The target is the peptidase propeptide and YPEB domain-containing protein from Pseudobutyrivibrio, possibly just one domain of it.

Target sequence: MKNNFASTFTSFNSLFANMVNRITEEKALRIVLSNLGYSEEEIQYSSVRGTTGEKVYDVKVIADGEAYYYTIDMTTGKCSLKNIVFA

Starting nanobody, numbered sequentially along the chain: QVQLVESGGGSVQAGGSLRLSCAASGTTLSDYAMGWFRQAPGKEREGVAALFPATGSAYYADSVKGRFTVSLDNAKNTVYLQMNSLKPEDTALYYCAARYTTGGGGFSPGSMTYWGQGTQVTVSA

The two are predicted to dock like this:
């Protein structure tokens, strides 16, 4: 029985390759801090979220009382500022 | 020697509209990130809106989202803040501010390099 085997195998390999080749959460945070122009010592809070199968990390940084919300592409590191919550 | 001059403030009744202007000299605003801030009596200065002219991206405080719009007129080197559906809580001294975009940095009052002198907005009930 082979009707969907190759498709399933290809989908599994693609998911595995994405997991292996994605940037780390630490690197995602460093990209955000570089974009904002803060050192790690200057921020009040940070978090990075992303799960297997997602394409972006969601990154939050609080600095100078303001919250910054980014997405970072897990493969390319493309940095997108999505929202600022002003103090 | 960048200079920012705000204008367009005034008094209006609740529900009204005003448009603030921030005219820049000494540079081209497309090289800067712009912010509008406000300070009510007895309160700390707070961010209202941020504009990145190079990308056209704009960000707003939750309290003004949907009511205020920031925009740029490149020919006049002027940033505008259109304020609709004004509320008494919007009463404040409004400032525009700028920082250079290639150096990074946040959008807090402490991260801004240049400030205007402010224009008063008063909204009566």
């Amino acid at each position: 029985m082979k009707n969907n085997f190759a498709s399933t195998f290809t989908s599994f390999n693609s998911l595995f390759a994405n997991m292996v080749n994605r940037i780390t959460e630490e690197k995602a945070l460093r990209i955000v801090l570089s974009n904002l122009g803060y050192s790690e010592e200057e921020i009040q809070y940070s978090s990075v979220r992303g799960t297997t199968g997602e394409k972006v990390y969601d990154v939050k940084v609080i600095a100078d009382g303001e919250a910054y919300y980014y997405t970072i592409d897990m493969t390319t590191g493309k940095c997108s500022l999505k929202n600022i919550v002003f103090a | 020697q960048v200079q920012l001059v705000e204008s367009g403030g005034g008094s209006v009744q609740a529900g009204g509209s005003l448009r603030l202007s921030c005219a820049a000299s000494g540079t081209t605003l497309s090289d800067y990130a712009m912010g509008w801030f406000r300070q009510a009596p007895g309160k700390e200065r707070e961010g209202v809106a941020a504009l990145f002219p190079a990308t056209g991206s704009a960000y707003y405080a939750d309290s003004v989202k949907g009511r205020f719009t920031v925009s740029l007129d490149n020919a006049k080197n002027t940033v505008y803040l259109q304020m609709n559906s004004l509320k008494p809580e919007d009463t404040a001294l409004y400032y525009c501010a700028a920082r250079y975009t290639t150096g990074g940095g946040g959008f807090s009052p402490g991260s801004m390099t240049y400030w205007g002198q402010g224009t008063q907005v008063t909204v009566s009930a």

All structures are computed, and each change in binding reflects how a prediction model rates that variant's interface, not a measurement.

The first candidate, F107->L/P109->R in the nanobody's CDR3, ranks far lower than the starting design. F107 packs against the target's I84 and F86 and hydrogen-bonds to Y68 through its backbone, while P109 has no stable contact. The variant cannot be placed reliably on the target. Either the smaller side chain or the loss of a loop-stiffening proline could be responsible.

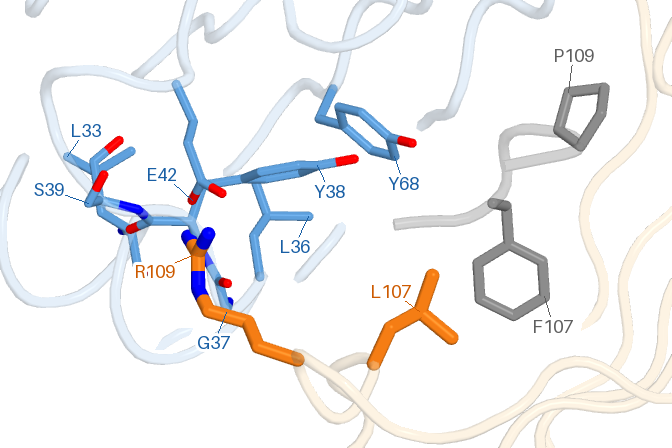
F107->L/P109->R overlaid on the starting pose near target L36, Y38, E42 and Y68, with old side chains gray, new ones orange and target residues blue. Dashes in these pictures mark polar contacts in a single prediction; the text follows the consensus of the predictions, so the two can differ.

Y59->D/F107->G is predicted to impair binding severely, leaving the starting design as the current lead. Y59, in CDR2, lies along the target strand from L81 to I84 and hydrogen-bonds to the backbone of L81. The edits remove both aromatic rings that touch I84, which may explain why no credible pose emerges.

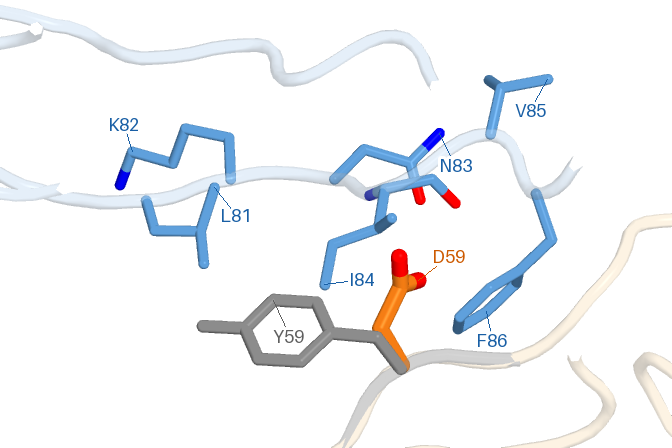
Y59->D overlaid on the starting pose beside target L81 through F86.

S111->M, in CDR3, comes out ahead in the prediction and becomes the current lead. The serine makes no consistent contact, whereas methionine packs against the target's G37 and Y38, probably because its longer, nonpolar side chain can reach that loop. The binder's G106 also gains a backbone hydrogen bond with target L36, although F107 loses touch with I84.

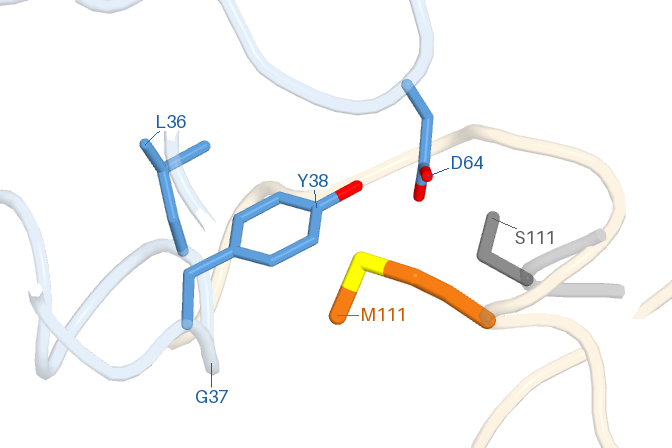
S111->M with target L36, G37, Y38 and D64.

With Y59->L, the design ranks lower than the current lead. The tyrosine here covers the target's L81, N83, I84 and F86 and bonds to the L81 backbone. Leucine is hydrophobic but shorter and has no hydroxyl, and its pose is uncertain, suggesting that nonpolar character alone is not enough.

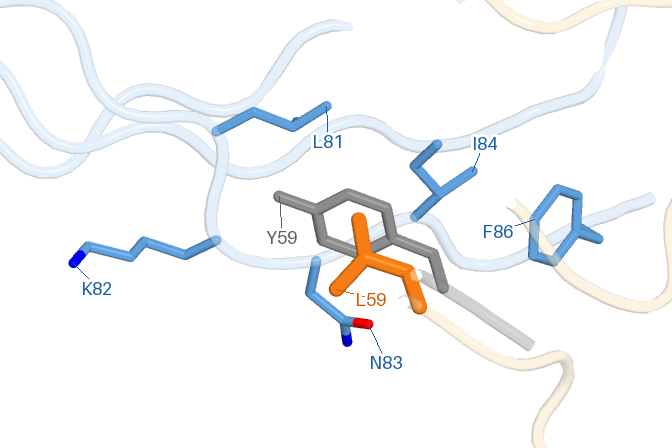
Y59->L with target L81, N83, I84 and F86.

A50->W is predicted to destabilize the complex greatly. This small CDR2 alanine already touches the target's F86, so an indole ring likely has no room. The model finds no dependable pose for it.

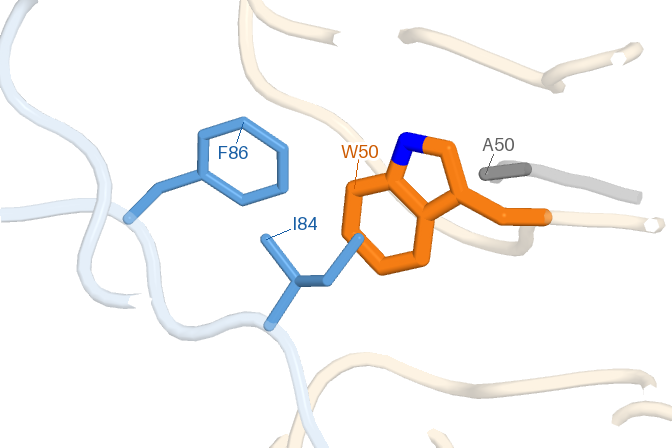
A50->W with target I84 and F86.

G105->R, in CDR3, is predicted to boost binding and is carried forward. The glycine hydrogen-bonds through its backbone to the target's N35. Arginine pairs its backbone with both N35 and L36, in a target helix, and adds packing against L81. It forms no salt bridge, so the gain may owe more to backbone fit and packing than to charge.

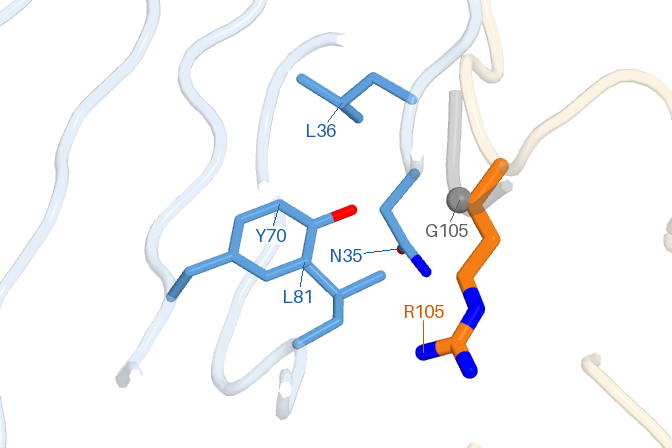
G105->R with target N35, L36, Y70 and L81.

G106->L/M111->S comes out far behind in the prediction. The binder's G106 shares a backbone hydrogen bond with target L36, and M111 rests on G37 and Y38. The candidate adds bulk at one site and restores the original serine at the other. No clear pose results, and the two effects cannot be separated here.

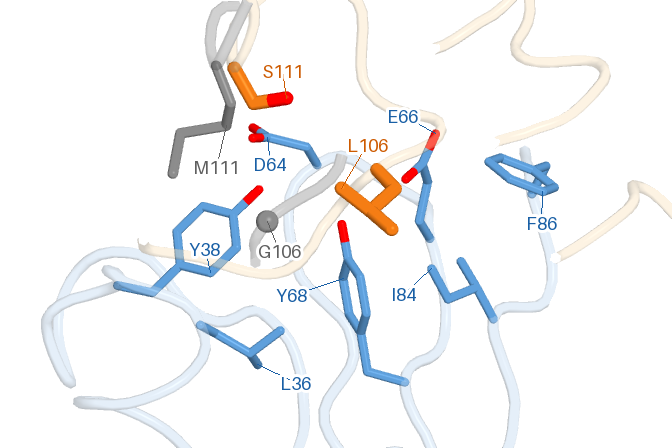
G106->L/M111->S overlaid on the lead's pose near target L36, Y38, D64 and Y68.

For S108->R, predicted binding is greatly diminished. This CDR3 serine sits against the target's D64 and hydrogen-bonds to both D64 and Y38. Arginine might seem a natural partner for aspartate, but it yields no reliable pose, probably because the spot fits only a short polar group.

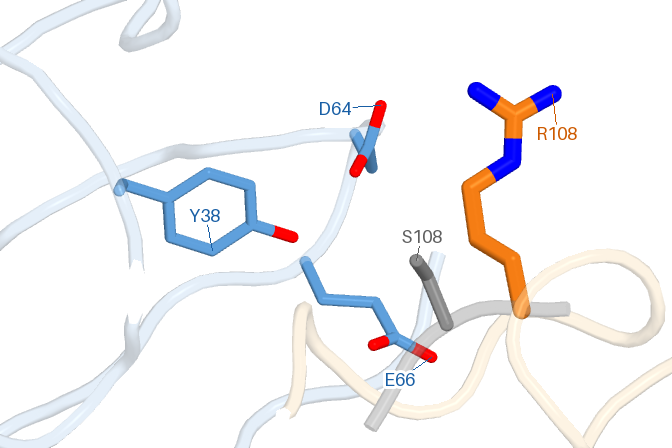
S108->R with target Y38, D64 and E66.

Y59->D on its own ranks far lower. The tyrosine's bond to the target's L81 backbone and its packing on L81, N83, I84 and F86 give way to an unresolved pose. A short, charged carboxylate is presumably a poor cover for this largely nonpolar patch.

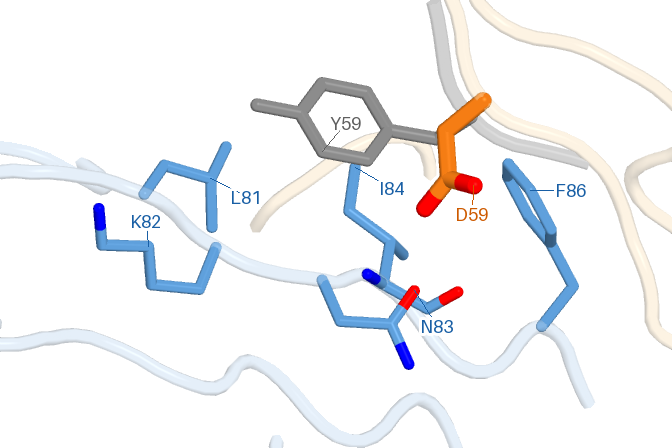
Y59->D overlaid on the lead's pose beside target L81, N83, I84 and F86.

G106->L, now with M111 retained, is predicted to impair binding badly, so this edit is sufficient for a large drop. Glycine brings the binder's backbone close enough to bond with target L36. The leucine variant has no settled pose, and its side chain may crowd the target or disfavor the loop's shape.

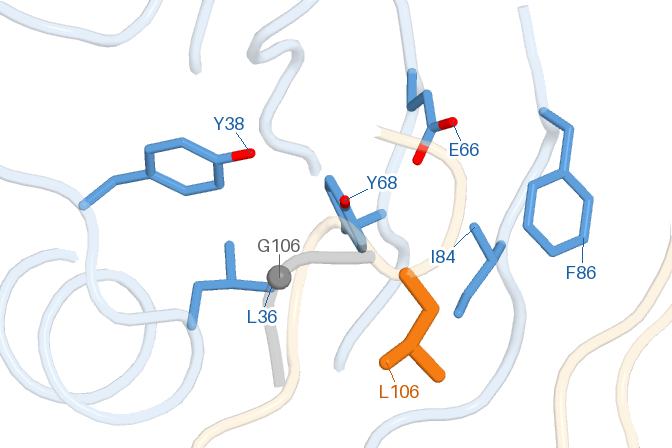
G106->L overlaid on the lead's pose near target L36, Y38, Y68 and I84.

The candidate G103->A/G106->A also lands far behind in the prediction. In CDR3, G103 only grazes the target's L36 and G37, while G106 bonds to the L36 backbone. Adding just a methyl group to each leaves no trustworthy pose. This fits a need for glycine at 106, though the edit at 103 may contribute.

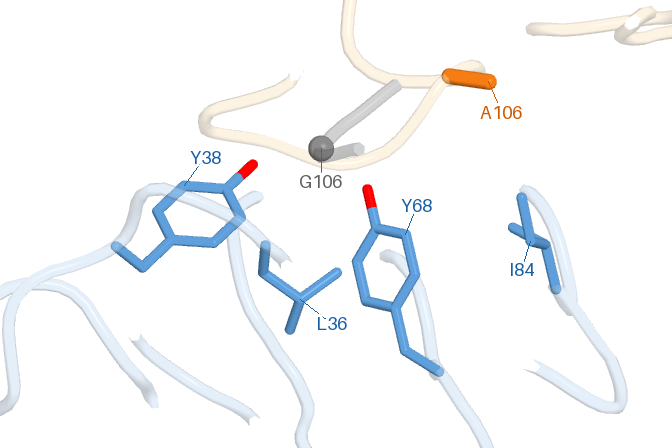
G106->A overlaid on the lead's pose near target L36, Y38, Y68 and I84.

F107->G alone is predicted to destabilize the complex sharply. In the current lead, F107 touches the target's F86 and bonds to Y68 through its backbone. Glycine could make that bond in principle, yet the model cannot place the variant. Another glycine after G106 may leave the loop too flexible.

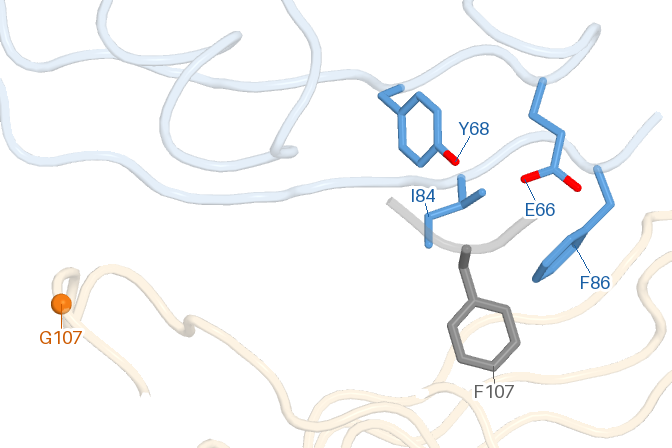
F107->G overlaid on the lead's pose near target E66, Y68, I84 and F86.

G110->R ranks higher and takes over as the current lead. This CDR3 glycine has no lasting contact, whereas arginine forms salt bridges with the target's E42 and D64 and packs against D64. A long, positive side chain appears well matched to this acidic patch. The gain comes despite the binder's F52 losing contact with target L81.

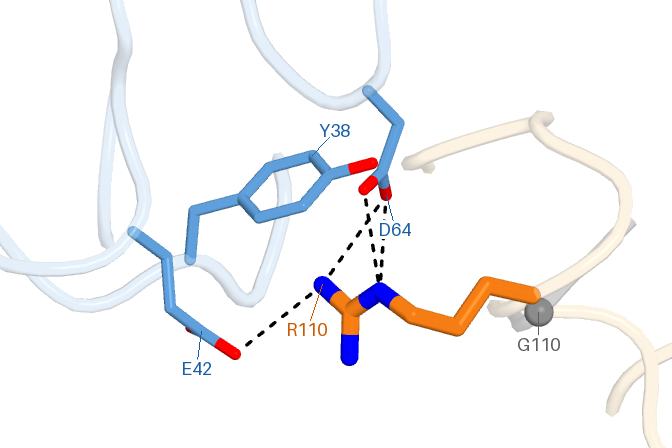
G110->R with target Y38, E42 and D64.

Y59->M/S108->N is predicted to diminish binding greatly. Methionine lacks the ring and hydroxyl that Y59 presents to the target's L81 to I84 strand, and asparagine is bulkier than the serine that bonds to Y38 and D64. The pose becomes uncertain, and either edit could be the cause.

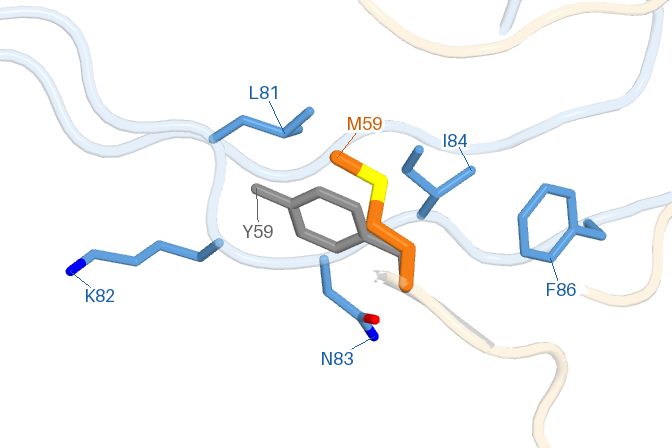
Y59->M overlaid on the lead's pose beside target L81, K82, N83 and I84.

With G104->V/R110->Y, the prediction puts the design far behind. G104, in CDR3, only brushes the target's N35, L36 and G37, but a branched side chain could restrict the loop. Tyrosine also removes the charge that pairs R110 with E42 and D64. No convincing pose remains to tell these explanations apart.

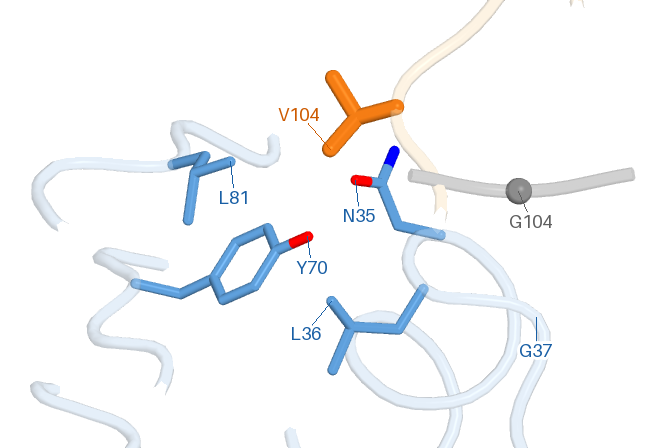
G104->V overlaid on the lead's pose near target N35, L36, G37 and L81.

R110->D is predicted to impair binding heavily. It replaces the partner of the target's E42 and D64 with another acid, and the binder no longer docks in a defined way. Repulsion on top of the lost salt bridges is the likely reason.

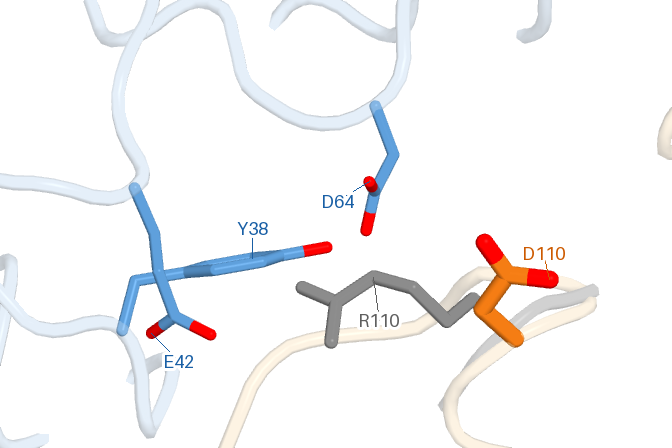
R110->D overlaid on the lead's pose near target Y38, E42 and D64.

R105->K/F107->V is predicted to stabilize the complex, and both edits join the current lead. Lysine keeps the backbone bonds to the target's N35 and L36 but gives up arginine's contact with L81, which the binder's F52 now touches again. Valine keeps the backbone bond to Y68. F107 had already lost its packing in the preceding lead, so its ring seems dispensable there. The contacts do not clearly explain the gain, and neither edit can be credited alone.

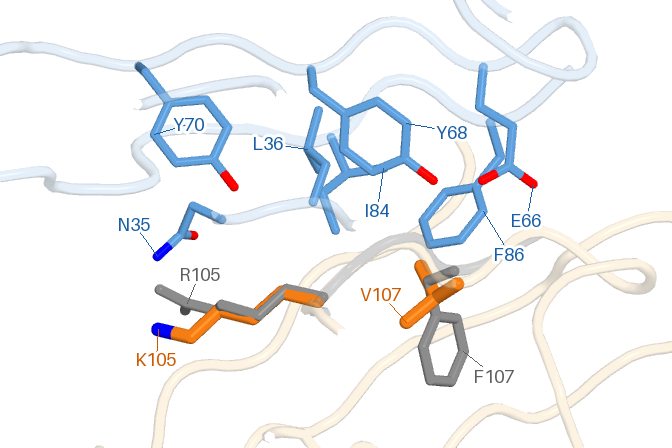
R105->K/F107->V with target N35, L36, Y68, I84 and F86.

G103->S/R110->D ranks far lower, with no reliable pose. The binder's G103 makes only glancing contact with target L36 and G37, while R110 pairs with E42 and D64. Since the charge reversal caused a large drop by itself earlier, this says little about serine at 103.

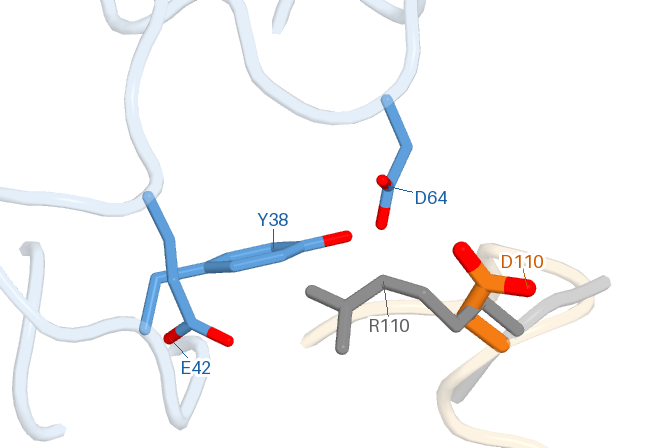
R110->D overlaid on the lead's pose beside target Y38, E42 and D64.

R110->D/M111->S comes out far behind in the prediction. Here a pose is available, and it puts D110 near the like-charged target D64, with the salt bridges gone. S111 only skims Y38 and D64, where methionine packed on G37 and Y38. The binder's K105 trades its backbone bonds to N35 and L36 for packing on G37 and Y38, S108 loses its bond to Y38, and Y59 picks up K82. Together, the edits seem to pull CDR3 out of register.

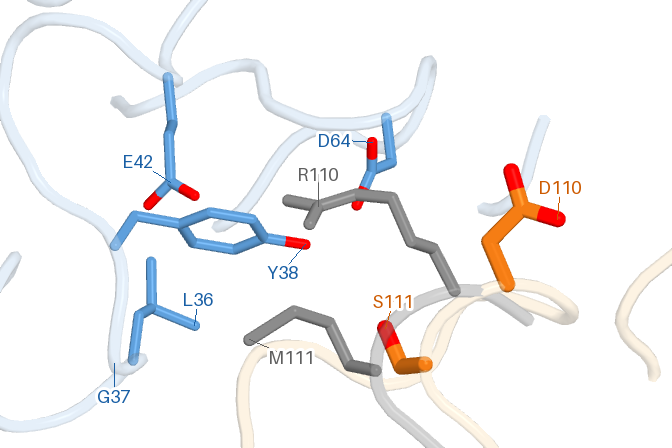
R110->D/M111->S with target L36, G37, Y38, E42 and D64.

The best design overall carries G105->K/F107->V/G110->R/S111->M. It ranks far higher than the start, and its interface is predicted with confidence.

Final sequence: QVQLVESGGGSVQAGGSLRLSCAASGTTLSDYAMGWFRQAPGKEREGVAALFPATGSAYYADSVKGRFTVSLDNAKNTVYLQMNSLKPEDTALYYCAARYTTGGKGVSPRMMTYWGQGTQVTVSA

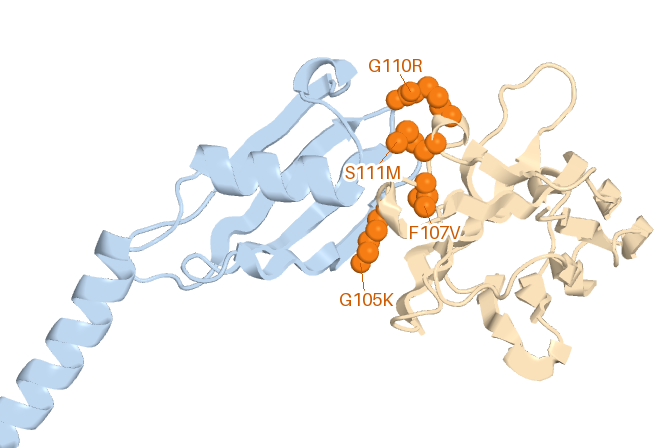
The whole final complex, with the target pale blue, the binder pale orange and side chains that differ from the start as orange spheres.

Against this target, the predictions favor a CDR3 held by its backbone, with binder positions 105 and 106 bonded to the target's N35 and L36, and 107 to Y68. Position 105 accepts a long side chain, arginine or lysine, while 106 does best as glycine. Valine serves at 107 alongside K105. Further along, the preferences are a small serine at 108 for target Y38 and D64, a positive arginine at 110 for E42 and D64, and a nonpolar methionine at 111 for G37 and Y38.

On the target's L81 to F86 stretch, the predictions favor the binder's Y59, with both ring and hydroxyl, supported by F52 against L81 and by the small A50 and framework A61 against F86. They disfavor replacing Y59, adding bulk at 50, 106 or 108, putting glycine at 107, and placing an acid at 110. The glycines at 103 and 104 were changed only alongside other edits, so their tolerance remains unknown.